Researcher: The target is a ribosomal protein N-acetylase, an acetyltransferase from Cyanophyceae: MLSQFPELETENLLLRQVNQSDAKAIFKHFSDKEVLRYHDLEAFTNIEQAKNIIASFYHKFHSQQMIRWGIAKKEDNVIIGTCGFHNWVQKSFQAEIGYELSQAYWRKGIMTEALTAMIKFGFKKMELNRITATVMLENIASMKLLENNGFVEEGVLREHGFWKGGFHDLKIFALLKKEALQYLKE

The starting design is a 70-residue minibinder: RYKRNGLDNDVDLAILREAARATGKYSEAQIDEMVRAADQASNYGVSSLTDAEKRTYDRALSVYYAYVNQ

A model of the two together, with the target as the first chain:
Amino acid sequence: MLSQFPELETENLLLRQVNQSDAKAIFKHFSDKEVLRYHDLEAFTNIEQAKNIIASFYHKFHSQQMIRWGIAKKEDNVIIGTCGFHNWVQKSFQAEIGYELSQAYWRKGIMTEALTAMIKFGFKKMELNRITATVMLENIASMKLLENNGFVEEGVLREHGFWKGGFHDLKIFALLKKEALQYLKE
Amino acid sequence: RYKRNGLDNDVDLAILREAARATGKYSEAQIDEMVRAADQASNYGVSSLTDAEKRTYDRALSVYYAYVNQ
């Protein structure tokens, strides 16, 4: 379906493909343990890990498994986070979102701005009916962000995750197309 | 969730072997080590790997993605 990587533009952000030239920014982003506190990714200790994850984003996009945007500031085109869709089940018209933002940019409305653009793309261009997110119970900030963007809690997936030496309960949220009129009117 | 960033099944592991052989840089024993590290990471997460195995895994990913992204 998507032959070219879809870039999205917002007031302050460019959501674009992450390239190997972004390796230093990606390394800085994913080497921060606080950014990854609630994620199943260990903090990077070597720039080769950043090069590998960038290569995986490219591969997964071209095999239609995942789309992962780099969140870049328009001001300087520097990547400060990533966001996107995975677990894309096309015949069920659904996909799951994931996201993280560099610590310096938290609580400034930036992730809301990025999510708004991404969700609109999901419903309009990916023809999704259902967008989901799974979040560790301790990640209060992410749950609040999802609720503020209209996502509805659907329950707890007990010990759904295993990473960093332990089992983790995940709370599942969803947003249905019929609930997302603000994204569809534009 | 980043555990889906590659080498998640037997097809990916077979491609990893092919990719590693194509470089001409690795013995079969070294290729076996790469495959074992990738398989362990897929089944039990990267946190189950020793530091040495993590380096082997990172190398395996690099070899794999260089090959499949050609």

Where do they meet?

Modeller: The structures and binding effects here are all computed predictions, not measurements. In the binder's opening loop, R1 rests against target W163, while Y2 touches target H39, L41, I53 and R68 and hydrogen-bonds to R68 and E100. Binder S47 meets target K164 and G165. The binder's third helix lies along a target helix, contacting Q49, N52, A55, S56, Y58 and H59. Each step mutates the best design so far, the template, and is compared with it.

Researcher: What is your verdict on K54R/Y65R: a help, a hindrance or neither?

Modeller: A predicted hindrance. In the third helix, binder K54 grazes target E42, and binder Y65 lies against target A55, S56 and H59. The variant has no reliable placement. Trading a packed ring for a flexible, charged chain may be costly, but the two mutations are not separated.

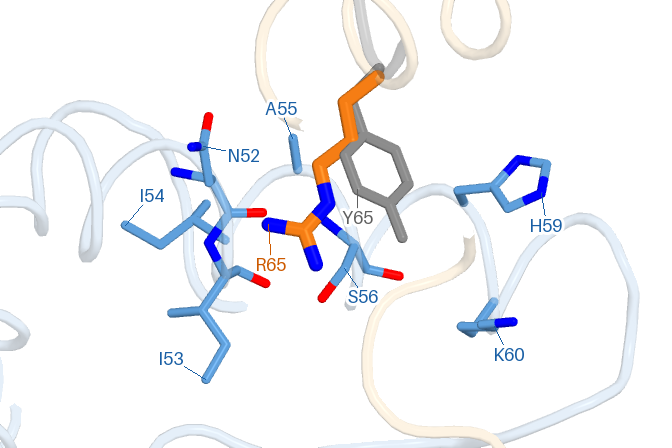
Y65R laid onto the template's pose, with the old side chain gray, the new one orange, and target residues including A55, S56 and H59 blue. These views use one predicted model apiece and draw its polar contacts as dashes; the text goes by what most predictions agree on, which may be fewer bonds.

Researcher: Say whether N5R/Y65M raises binding.

Modeller: It doesn't; predicted binding falls. Binder loop residue N5 only brushes target I53 and S56. Arginine adds length and charge there, while methionine keeps position 65 hydrophobic but removes its ring. The resulting pose is uncertain, and either change could be responsible.

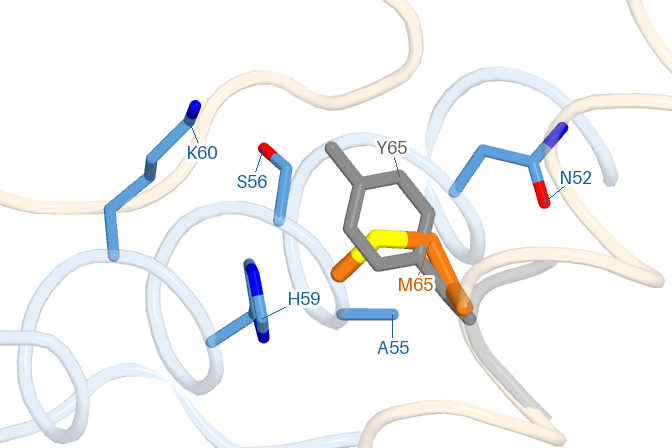
Y65M laid onto the template's pose, near target A55, S56 and H59.

Researcher: Is N69L worse at binding than the template?

Modeller: Yes, it is predicted to be worse. Binder N69, near the end of the third helix, hydrogen-bonds to the backbone of target A55 and touches Y58 and H59. Leucine's side chain cannot form that bond, which may be why no dependable pose emerges.

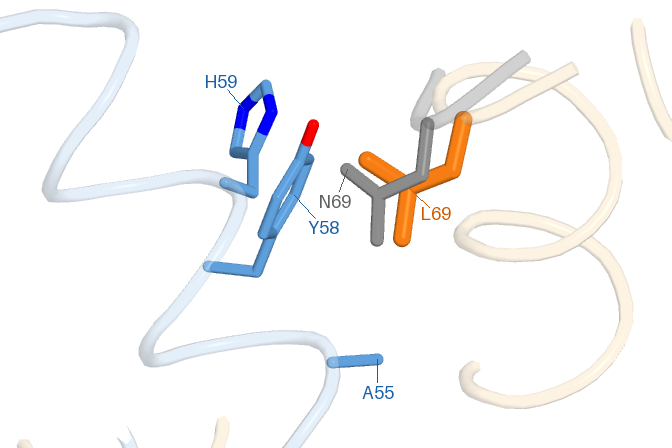
N69L beside target A55, Y58 and H59.

Researcher: True or false: N5Q/Y65H changes binding very little.

Modeller: False; modelled binding deteriorates. Glutamine lengthens the binder's loop amide, and histidine offers target A55, S56 and H59 a smaller, more polar ring. Both seem modest changes, yet the variant cannot be placed with confidence, so the cause stays open.

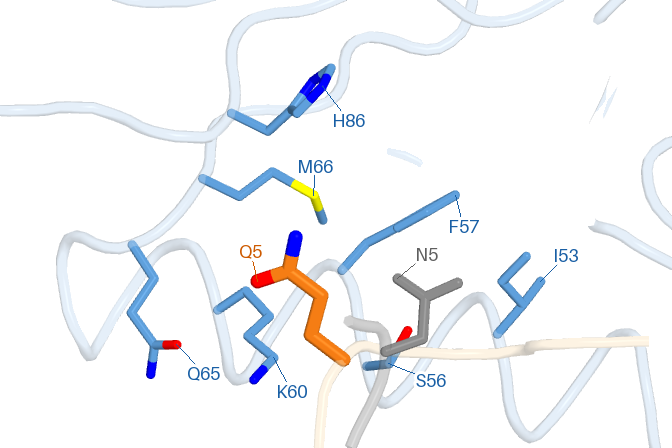
N5Q laid onto the template's pose, near target I53, S56 and F57.

Researcher: Is S62R a help, a hindrance or neither?

Modeller: A hindrance, by prediction. Binder S62, in the third helix, hydrogen-bonds through its backbone to target N52. Arginine could keep that bond in principle, so its bulk may be crowding the helices, though the new contacts are unresolved.

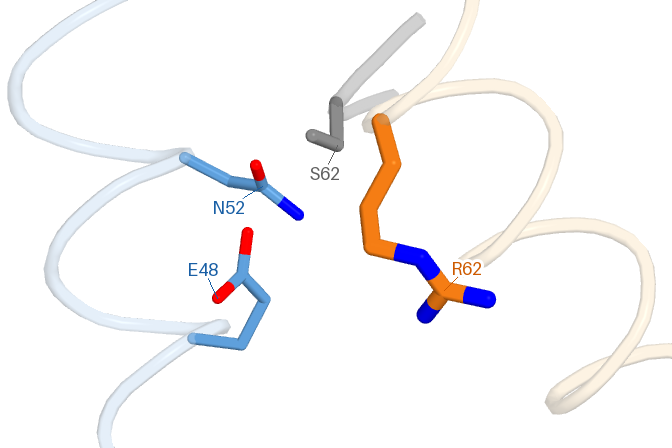
S62R beside target E48 and N52.

Researcher: Does Y44L raise binding?

Modeller: It doesn't; it lowers computed binding. Binder Y44, in the second helix, only skims target F162, yet the smaller, branched leucine leaves the pose in doubt. So faint a contact does not explain the result.

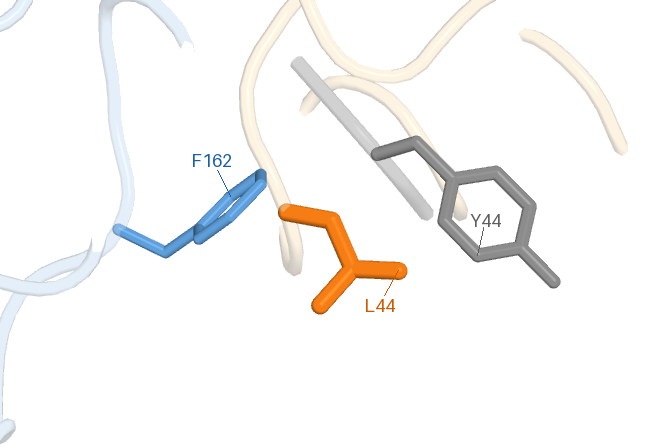
Y44L beside target F162.

Researcher: Is Y65N/N69K worse than the template?

Modeller: Yes, it is expected to bind worse, and it has no trustworthy pose. The binder gives up both the ring lying on the target helix and the amide bonded to target A55. Lysine also brings positive charge near target H59. Any of these might contribute.

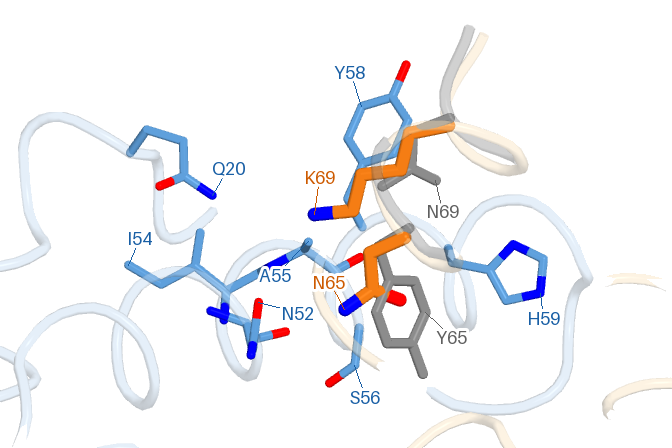
Y65N/N69K laid onto the template's pose, near target A55, S56, Y58 and H59.

Researcher: True or false: R1K/G6D makes little difference.

Modeller: False; predicted binding deteriorates. Lysine keeps binder R1's charge but lacks the flat guanidinium group that suits a ring like target W163. Binder G6 has no lasting target contact, but aspartate could restrict how the loop bends. With the pose unsettled, both explanations are guesses.

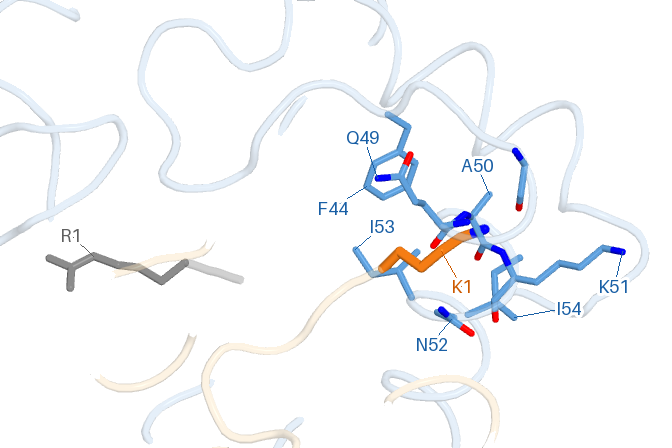
R1K laid onto the template's pose, with target Q49, N52 and I53 among the residues drawn.

Researcher: Your verdict on N5Y alone?

Modeller: A hindrance in the prediction. A large ring replaces the binder's small amide near target I53 and S56, and no convincing placement remains. Light contact evidently need not mean room for a bigger side chain.

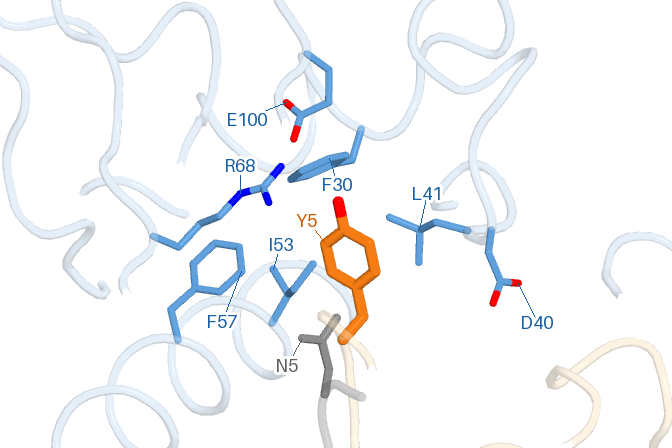
N5Y among target F30, L41, I53, F57 and R68.

Researcher: Say whether D58L/Y65W raises binding.

Modeller: It doesn't; modelled binding drops, and the starting design remains the template. Binder D58 touches target Q49 and bonds through its backbone to target N52. Leucine may suit those polar neighbours poorly, or tryptophan may be too large at binder position 65. The pose is too uncertain to tell.

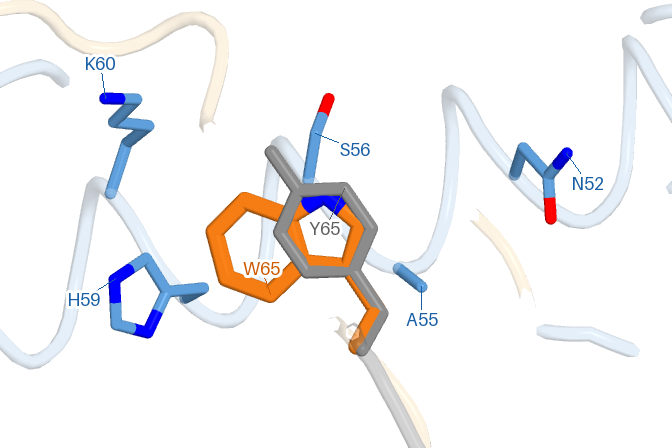
Y65W laid onto the template's pose, near target A55, S56 and H59.

Researcher: Is R4N worse at binding than the template?

Modeller: No, it is predicted to be better, and it becomes the template. Binder R4 only grazes target K60, positive charge beside positive charge, whereas N4 hydrogen-bonds to target N87. Binder Y2 also gains a hydrogen bond to target T82, and binder K3 a backbone bond to target D40. A short, neutral amide may relieve repulsion and let the loop settle.

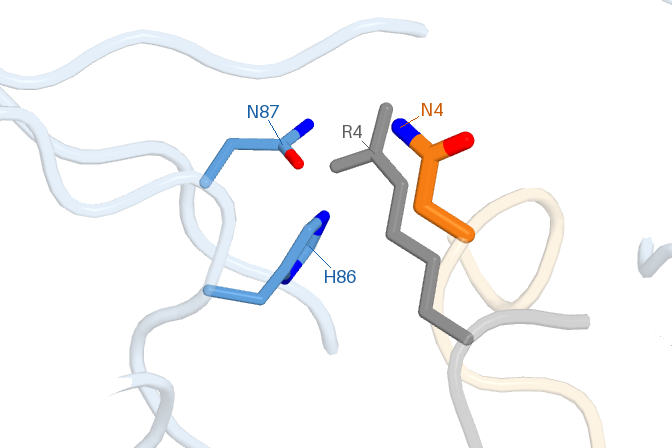
R4N beside target H86 and N87.

Researcher: True or false: adding N9F/A37V changes binding very little.

Modeller: False; predicted binding improves greatly, and both mutations join R4N in the template. Binder N9 has no stable target contact, but F9 packs against target N52, I53 and S56. Binder position 37, in the second helix, makes no steady contact before or after. The pose shifts: binder R1 gains a hydrogen bond to the backbone of target F162, and binder Y2 leaves target F30 and R68 to bond with E96 and T134. Covering hydrophobic I53 with a ring is a plausible cause, but valine could act through the binder's fold, and neither is tried alone.

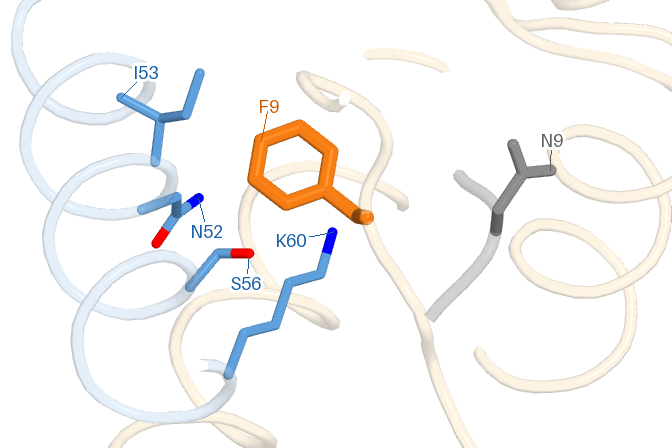
N9F with the old binder laid onto the new pose, near target N52, I53, S56 and K60.

Researcher: Is N5Y/G6A a help, a hindrance or neither?

Modeller: A computed hindrance, so it is dropped. In this template, binder N5 nestles against target H39 and G98, bonds to the backbone of target Y99, and uses its own backbone to bond with target R68. Y5 merely brushes target K60. Binder A6 packs against target H86, which glycine only grazed, but the pose shifts. Binder R1 loses its salt bridge to target D40 and its bond to F162, and binder K3 comes off D40. Since N5Y also fares worse alone on the starting design, tyrosine is the likelier culprit.

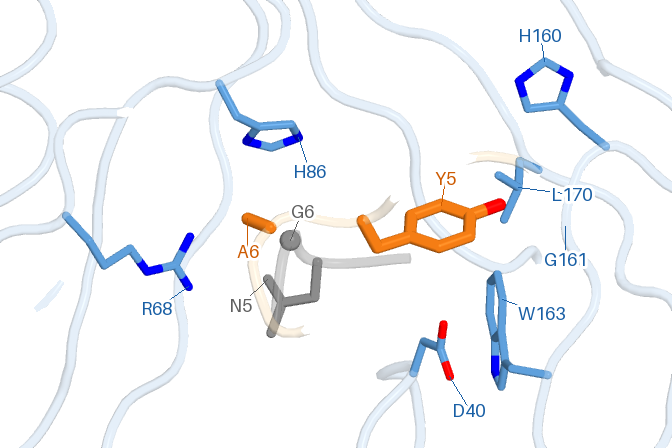
N5Y/G6A with the old binder laid onto the new pose, near target D40, R68, H86 and W163.

Researcher: Does R1F/F9W raise binding?

Modeller: It doesn't; predicted binding falls sharply, and the template stays. Binder F1 touches target H39 but cannot replace arginine's salt bridge to target D40 or its bond to F162. Binder W9 keeps target I53 and reaches L41, giving up N52 and S56. Binder Y2 also loses its bond to target T134, and binder N4 its bonds to the backbone of target Y38 and D40. The loop's polar network seems to unravel, though either mutation could set that off.

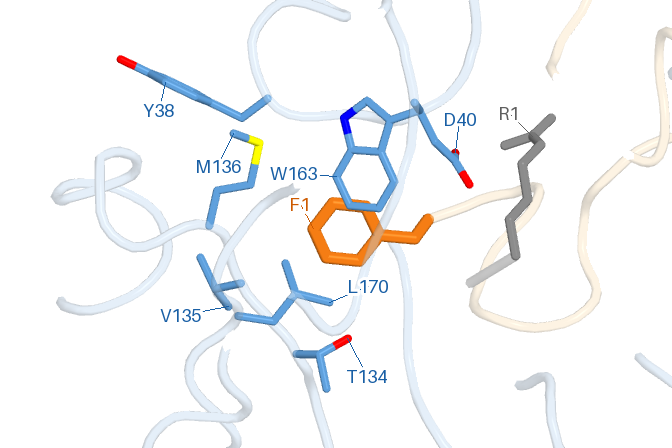
R1F with the old binder laid onto the new pose, near target Y38, D40, T134 and W163.

Researcher: Is Y67E worse than the template?

Modeller: No, it is predicted to be about equivalent, and it is not carried forward. Neither tyrosine nor glutamate at this third-helix position holds a target contact. Binder K3 loses its packing against target D40, apparently at little cost.

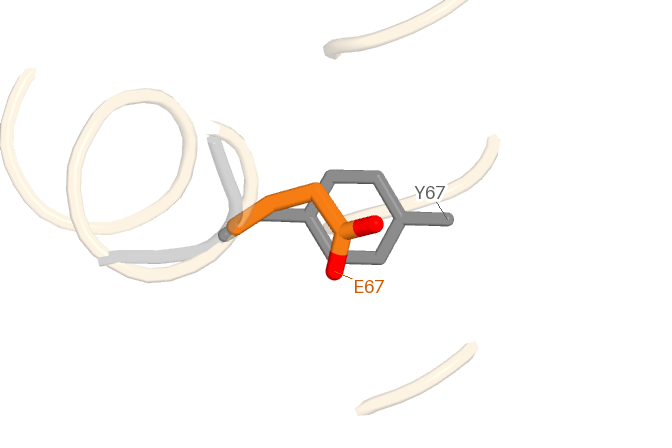
Y67E, with no target residue close enough to be drawn.

Researcher: Which design comes out best overall?

Modeller: R4N/N9F/A37V, with a confidently modelled interface and far better predicted binding than the start: RYKNNGLDFDVDLAILREAARATGKYSEAQIDEMVRVADQASNYGVSSLTDAEKRTYDRALSVYYAYVNQ

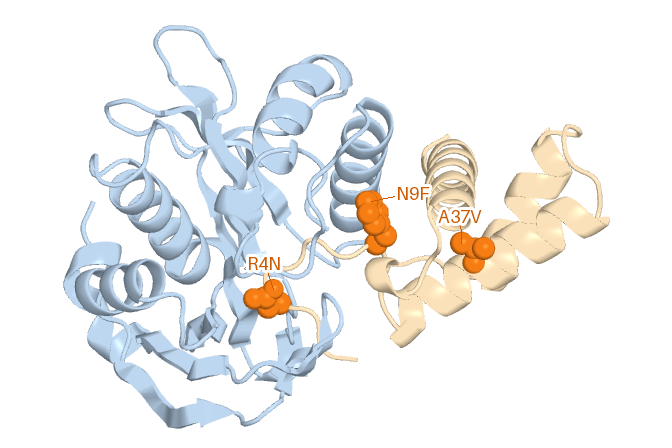
The whole final complex, with the target pale blue, the binder pale orange and the R4N/N9F/A37V side chains as orange spheres.

Researcher: What does this target want from a binder?

Modeller: The predictions favor an opening loop that begins with specific polar contacts: binder R1 paired with target D40, binder Y2 bonded to target E96 and T134, and small amides at binder positions 4 and 5 reaching the target's backbone. Hydrophobic side chains follow, with binder L7 against target F30, L41, I53 and F57, and binder F9 over target I53, though F9's benefit is seen only alongside V37.

Elsewhere, they favor keeping binder K54 paired with target E42, binder D58, L61 and a small S62 around target N52, binder Y65 against target A55, S56 and H59, and binder N69's amide bonded to target A55. Every Y65 replacement fares worse, although always with a second mutation.

They disfavor bulk at binder positions 5 and 62, leucine at 44 or 69, and phenylalanine at 1 combined with tryptophan at 9.